The site on this phage virion morphogenesis protein from Bacteroidia posed a problem of mixed chemistry. Leucine, isoleucine, valine and methionine side chains from several helices lay among charged residues and stretches of loop, so a binder had to cover nonpolar surface while accommodating the polar groups beside it. All structures and binding effects described here were predicted rather than measured, and they may be mistaken.

Target sequence: MNIKELEDYLRTMPDKVMGDAAEIVAETATEYFKETFRKKAFDGNPWAPARTAKRRGSLLIDSGAMMNSIRPLVVSPQRVVIAAGNQKVTYAKAHNEGFDGEVQVPAHTRRTKKGSTNVKAHSRMVHITQRQFMGDSEELNDRIKGRIVDYIKNLSNE

Starting binder sequence: MEKDPNEYFAEFLMDFFEKAAEESKSEEELIKSIEPFIEEYKEKANSLFGFVMSAYLEKMLELLKKSEE

The binder had three helices, of which the first and third made most of the contacts. In each round, a script mutated the reference, meaning the best design up to that point, and the variant was compared with it.

Round 1 changed binder leucine 64 to phenylalanine and lysine 66 to methionine, and the pair was predicted to weaken binding greatly. Leu64 had rested against target Leu6, while Lys66 had shared a backbone hydrogen bond with target Met1. The variant could not be placed reliably. Methionine can make the same backbone bond, so crowding by the ring was plausible, but the two effects were not separated.

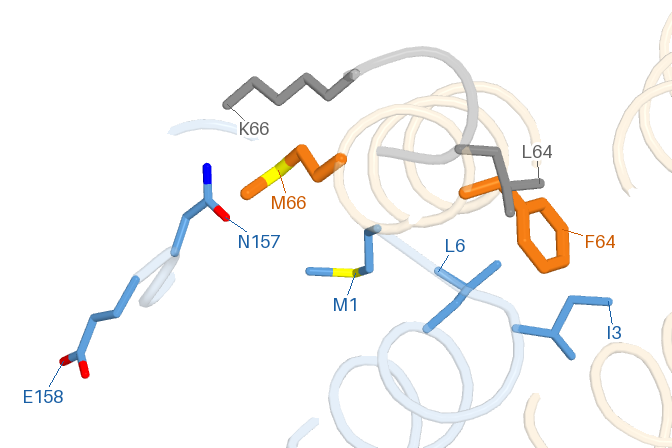
Leucine 64 to phenylalanine and lysine 66 to methionine, laid onto the earlier pose near target Met1, Ile3 and Leu6, with old side chains gray, new ones orange and target residues blue. The close-ups each come from a single predicted structure, whose polar contacts are dashed; the text follows the consensus of the predictions, so the two can differ.

In round 2, binder tyrosine 56 to phenylalanine left predicted affinity about the same. Both rings touched target Met13 and Ile152, but phenylalanine exchanged target Leu10 for Val17 and Leu155. The hydroxyl appeared dispensable in this nonpolar pocket. With no clear gain, the reference kept its tyrosine.

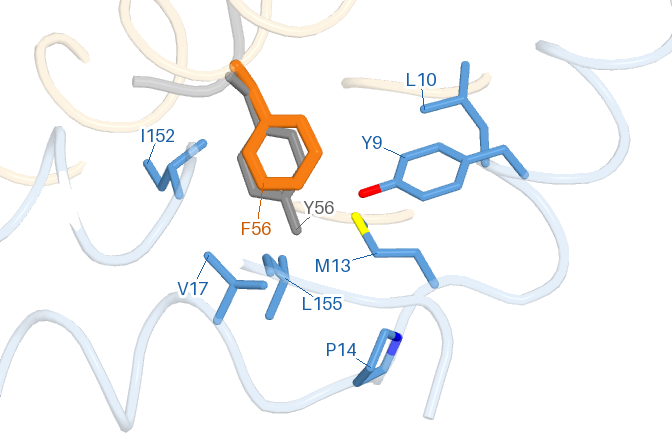
Tyrosine 56 to phenylalanine, with target Leu10, Met13, Val17, Ile152 and Leu155.

Round 3, binder phenylalanine 51 to arginine, made the design far less likely to bind, by the model. The ring had lain against target Val25, Asn141, Ile144, Lys145 and Ile148, and no dependable complex emerged without it. A positive charge was probably ill suited to a largely hydrophobic patch bordered by a lysine.

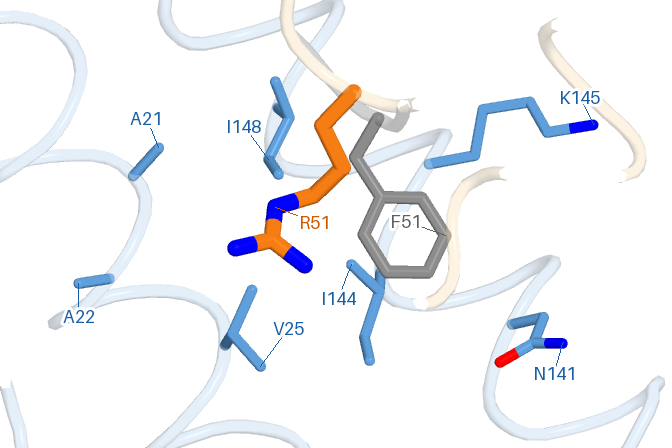
Phenylalanine 51 to arginine, laid onto the earlier pose beside target Val25, Ile144, Lys145 and Ile148.

Binder phenylalanine 49 to tyrosine, in round 4, underperformed badly in silico. Phe49 had only grazed target Met18, yet adding a hydroxyl left the binding mode uncertain. So slight a contact did not explain so large a loss; the ring may have mattered to the binder's own packing.

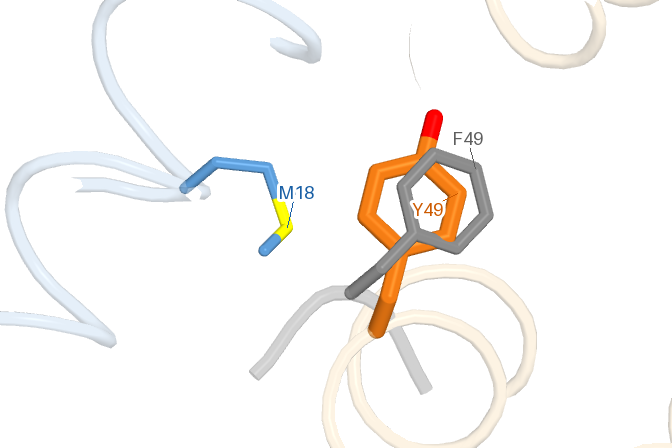
Phenylalanine 49 to tyrosine, with target Met18.

Round 5 combined binder glutamate 27 to alanine with methionine 60 to alanine, and predicted affinity was much lower. Glu27, in the second helix, had touched target Asn2 and Ile3 and hydrogen-bonded to the Ile3 backbone. Met60 had covered target Leu6 and Leu10. The variant had no settled placement, perhaps because alanine could reach neither set of partners, though either mutation might have been responsible.

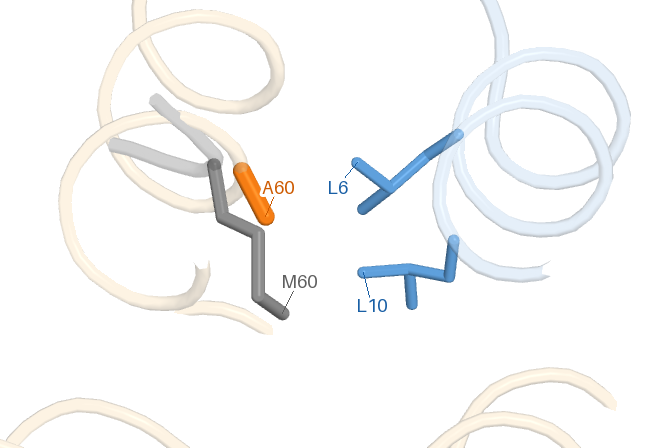
Methionine 60 to alanine, with target Leu6 and Leu10.

For round 6, binder phenylalanine 49 to tyrosine was paired with tyrosine 56 to phenylalanine, which was predicted to weaken binding sharply. The original rings had lain near target Met18 and against target Leu10, Met13 and Ile152, respectively; the new ones could not be located with confidence. Rounds 2 and 4 pointed to Tyr49 as the cause, since only that mutation had been damaging alone.

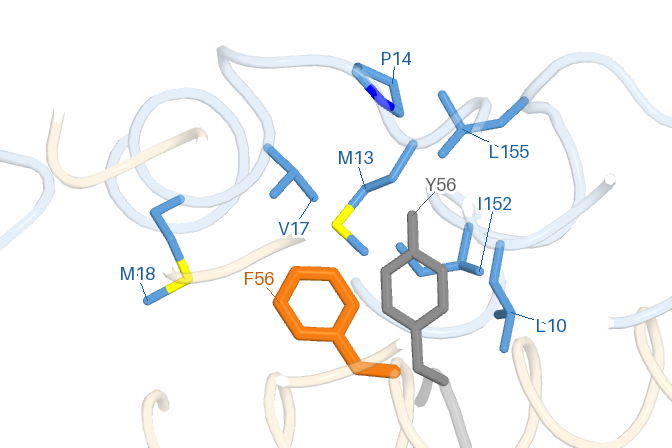
Tyrosine 56 to phenylalanine, laid onto the earlier pose among target Leu10, Met13, Val17 and Ile152.

With binder phenylalanine 49 to tryptophan in round 7, the design was much less likely to bind, by the model. The larger ring gave no credible complex in which to extend the marginal contact with target Met18. Tyrosine and tryptophan both add bulk and a polar group, suggesting that this position had little tolerance for one or both.

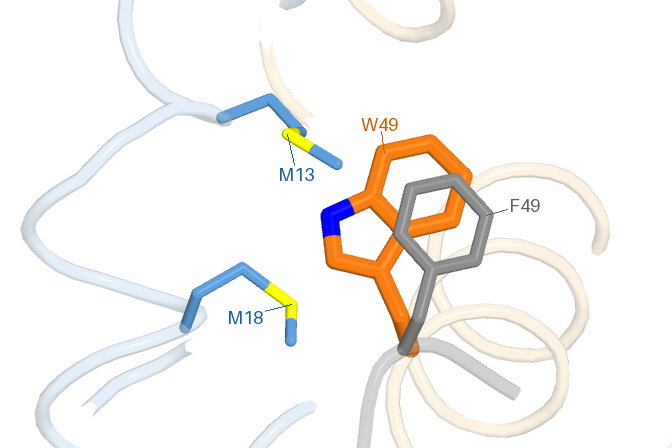
Phenylalanine 49 to tryptophan, with target Met13 and Met18.

Round 8 changed binder leucine 63 to glutamate, and predicted affinity fell steeply. Leu63 had nestled among target Met1, Leu6 and Tyr9, with a hydrogen bond between its backbone and that of Met1. The variant's position was unresolved. Burying a carboxylate among those side chains would likely have cost it water without supplying a compensating charge.

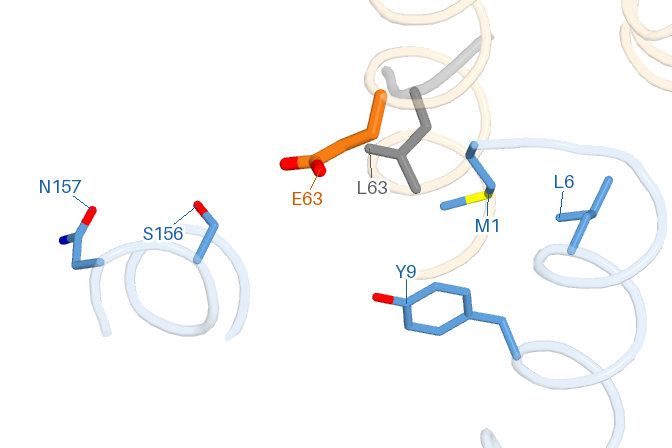
Leucine 63 to glutamate, with target Met1, Leu6 and Tyr9.

In round 9, binder leucine 48 to isoleucine together with leucine 63 to lysine underperformed by a wide margin in silico. Leu48 had fitted against target Ala21, Ala22, Val25 and Pro77, and Leu63 against the target's N-terminal residues. No trustworthy arrangement remained. Another charge at position 63 was a plausible cause, but isoleucine, which branches closer to the backbone, might also have fitted poorly.

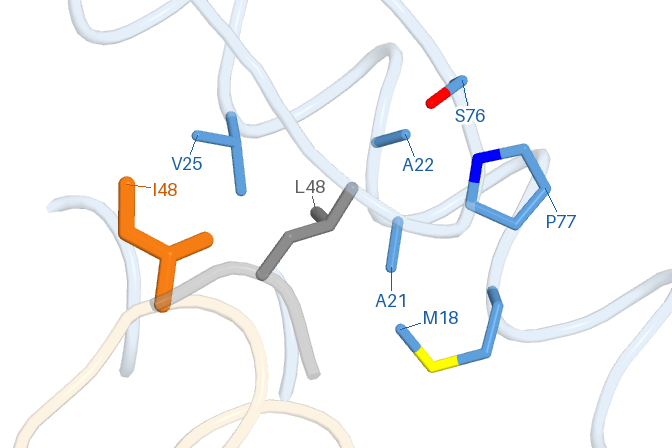
Leucine 48 to isoleucine, with target Ala21, Ala22, Val25 and Pro77.

Binder leucine 63 to tyrosine, in round 10, performed much like the reference in silico and was not retained. Tyrosine kept the contact with target Leu6 and added Glu5, while losing Tyr9 and Met1, including the backbone bond. Binder Glu27 moved its hydrogen bond from the backbone of target Ile3 to that of Asn2. Position 63 thus seemed to need an uncharged side chain covering Leu6 more than one exact shape.

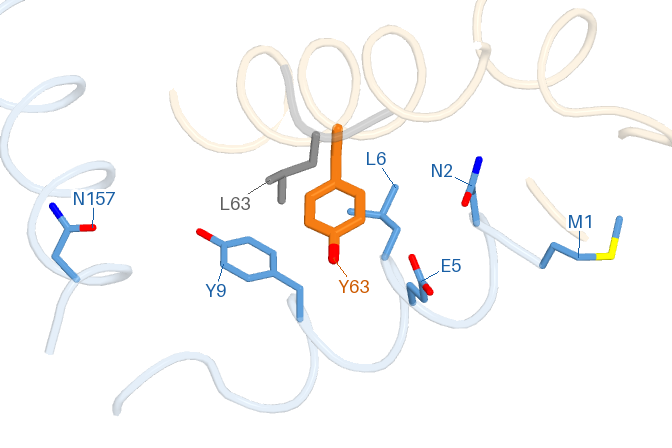
Leucine 63 to tyrosine, with target Met1, Glu5, Leu6 and Tyr9.

Round 11, binder serine 54 to tryptophan, made little difference to predicted affinity. Serine had scarcely reached target Lys145, whereas the indole lay against both Lys145 and Val149, and binder Ala45 also met Lys145. The site evidently had room for a large ring, but the added contact brought no clear benefit, and serine stayed.

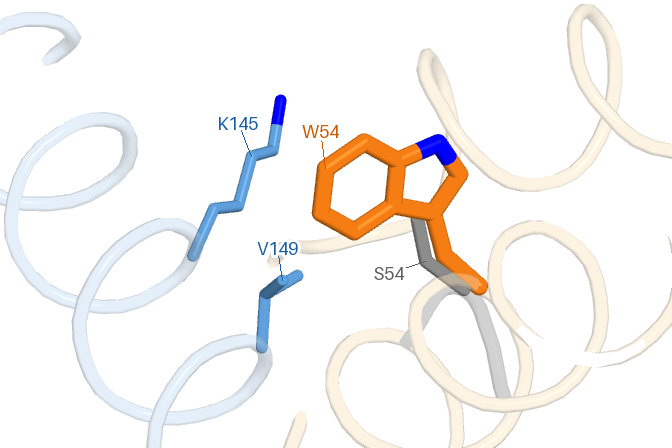
Serine 54 to tryptophan, with target Lys145 and Val149.

In round 12, binder valine 52 to alanine was predicted to weaken binding severely. Valine had pressed against target Met18, and the shortened variant had no well-defined binding mode. Removing its methyl groups probably left a cavity in the hydrophobic interface, despite the modest size of the original contact.

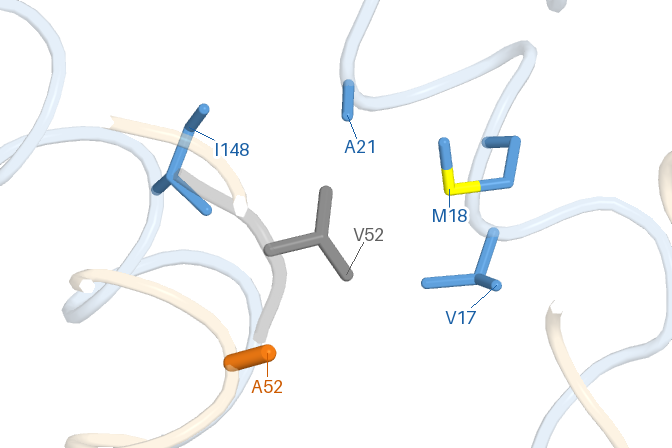
Valine 52 to alanine, laid onto the earlier pose near target Val17, Met18, Ala21 and Ile148.

Round 13 changed binder glutamate 18 to glutamine, and predicted affinity was higher. Glu18, in the first helix, had formed a salt bridge with target Arg11 but sat close to the like charge of target Glu7. The neutral amide gave up the bridge and hydrogen-bonded to Glu7, so relief of repulsion apparently outweighed the lost ion pair. Nearby, binder Leu13 shifted from target Met13 to Leu10, and binder Met14 gained contact with Glu7. This variant became the reference.

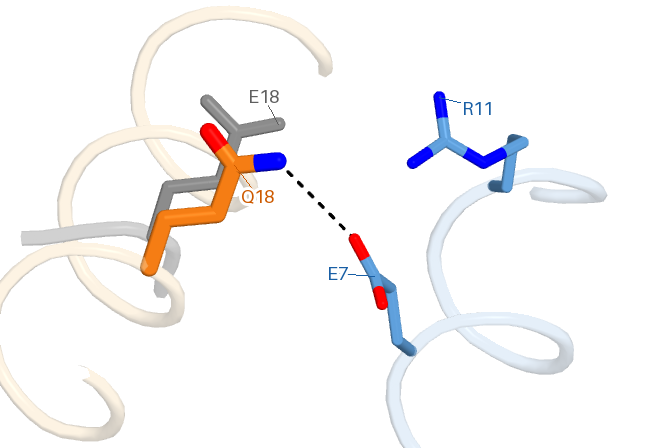
Glutamate 18 to glutamine, with target Glu7 and Arg11.

Round 14 added binder leucine 48 to tyrosine and serine 54 to aspartate, leaving the design far less likely to bind, by the model. In the new reference, Leu48 had sat among target Met18, Ala21, Ala22 and Pro77, while Ser54 had no consistent partner. The variant could not be positioned reliably. Tyrosine may have overfilled the leucine's site, although aspartate, a poor helix former, could also have contributed.

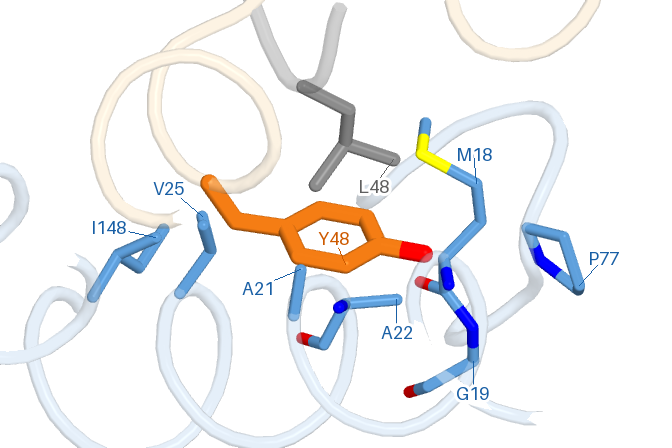
Leucine 48 to tyrosine, laid onto the earlier pose beside target Met18, Ala21, Ala22 and Pro77.

Binder phenylalanine 17 to tyrosine, in round 15, underperformed markedly in silico. The ring still met target Leu6, Glu7 and Leu10 and gained a hydrogen bond to Glu7, but lost target Ile3. Binder Met14 also lost its contacts with target Glu7 and Arg11. The hydroxyl may have drawn the ring away from its nonpolar seat, at a cost that the new bond did not repay.

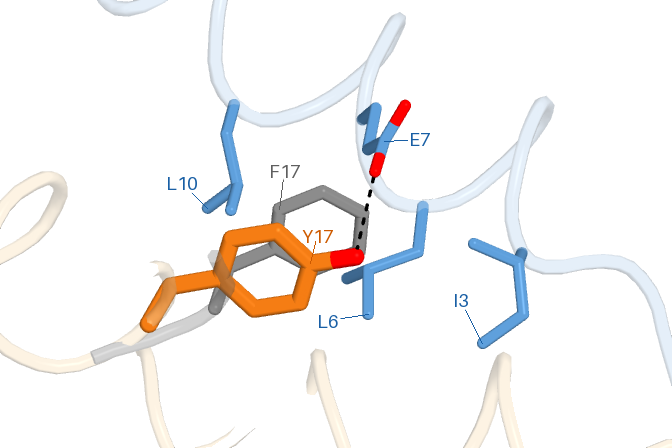
Phenylalanine 17 to tyrosine, with target Ile3, Leu6, Glu7 and Leu10.

In round 16, binder glutamate 58 to methionine gave much lower predicted affinity. Glu58 had only brushed target Val149, and the variant yielded no convincing complex. The contacts did not account for this, though a loss of longer-range attraction to the lysines of that target helix was possible.

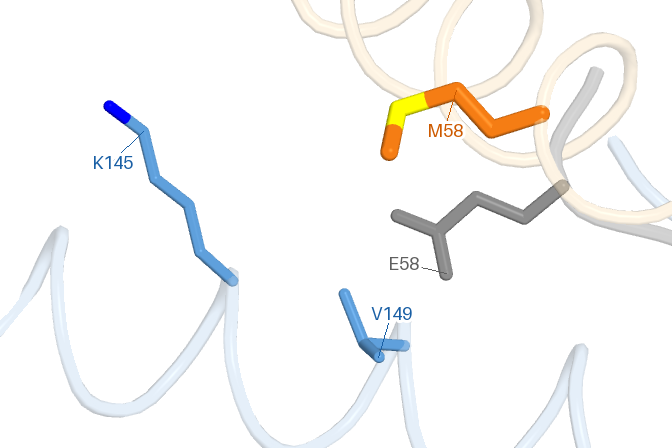
Glutamate 58 to methionine, with target Lys145 and Val149.

Round 17, binder asparagine 6 to leucine, was predicted to weaken binding substantially. Asn6 had hydrogen-bonded to the target backbone at Pro14, Asp15, Val17 and Met18. With leucine, the binder's placement became uncertain. Although similar in size, leucine has no amide and presumably would have covered these backbone groups without satisfying them.

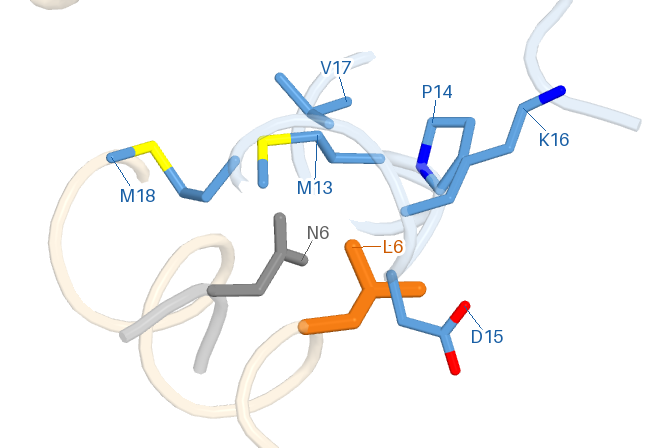
Asparagine 6 to leucine, laid onto the earlier pose along target residues Met13 to Met18.

Round 18 joined binder phenylalanine 49 to tryptophan with glutamate 62 to phenylalanine, and the design was far less likely to bind, by the model. The original residues had made only glancing contact with target Met18 and Lys153, respectively, and no reliable complex was found for the variant. Trp49 had already been damaging alone in round 7, so little could be inferred about Phe62.

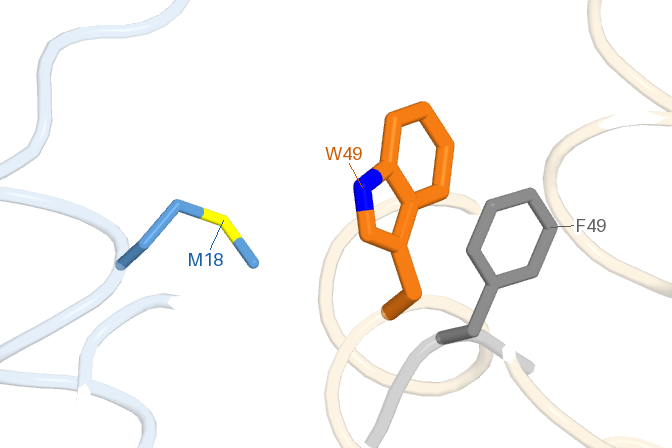
Phenylalanine 49 to tryptophan, with target Met18.

In round 19, binder phenylalanine 9 to leucine with serine 26 to asparagine outperformed the reference in silico and was retained. Leu9 kept the contact with target Met13 but released Met18, which binder Pro5 now touched. Loop residue Ser26 had skimmed target Ile3, whereas Asn26 had no steady partner. Binder Ala21 gained Ile3 and binder Glu43 gained a backbone hydrogen bond to target Lys145, while binder Phe17 lost target Leu10 and binder Glu27 lost its bond to Ile3. The interface appeared to have resettled, but neither mutation could be credited alone.

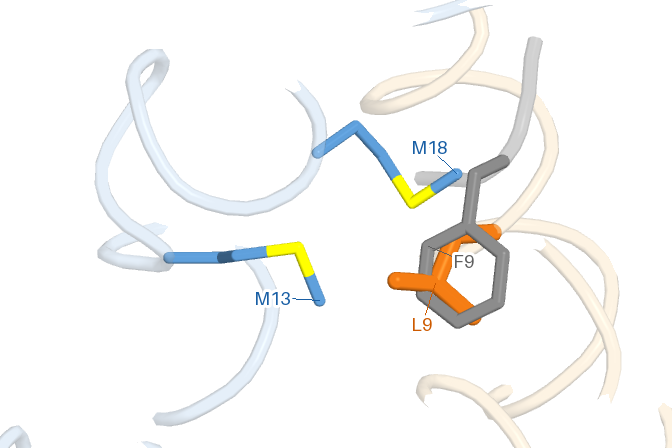
Phenylalanine 9 to leucine, with target Met13 and Met18.

The round 19 variant was the best design overall, carrying phenylalanine 9 to leucine, glutamate 18 to glutamine and serine 26 to asparagine. Its interface was modelled with confidence, and its predicted affinity was far higher than that of the starting binder.

Final binder sequence: MEKDPNEYLAEFLMDFFQKAAEESKNEEELIKSIEPFIEEYKEKANSLFGFVMSAYLEKMLELLKKSEE

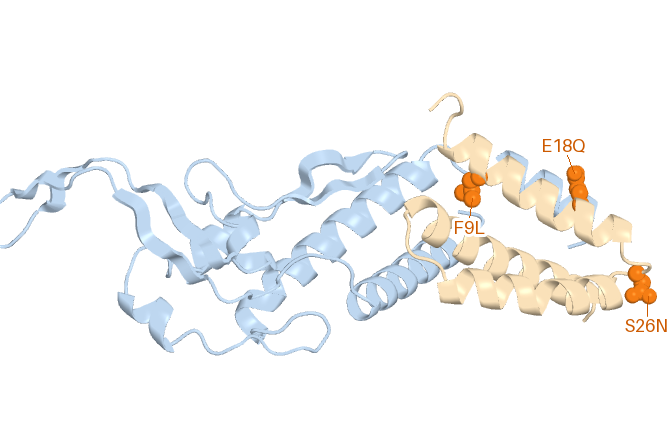
The final complex, with the target pale blue, the binder pale orange and side chains that differ from the start shown as orange spheres.

Taken together, the predictions favored closely fitted hydrophobic side chains along the binder's third helix: Phe51 against target Ile144 and Lys145, Val52 against Met18, an aromatic residue at 56 against Met13 and Ile152, and leucine or tyrosine at 63 over Leu6. Binder Leu48, Met60 and Leu64 also lined the interface, although they were mutated only in pairs. In the first helix, the predictions favored Phe17 against target Ile3 and Leu6, Leu9 (in company with Asn26) against Met13, and neutral amides at the polar sites, with Asn6 bonded to the target backbone and Gln18 to Glu7.

They disfavored charge at binder positions 51 and 63, an acid facing target Glu7, a smaller residue at 52, a hydroxyl on ring 17, and nonpolar replacements for Asn6 or Glu58. Binder Phe49 was best left unenlarged, however little of the target it touched.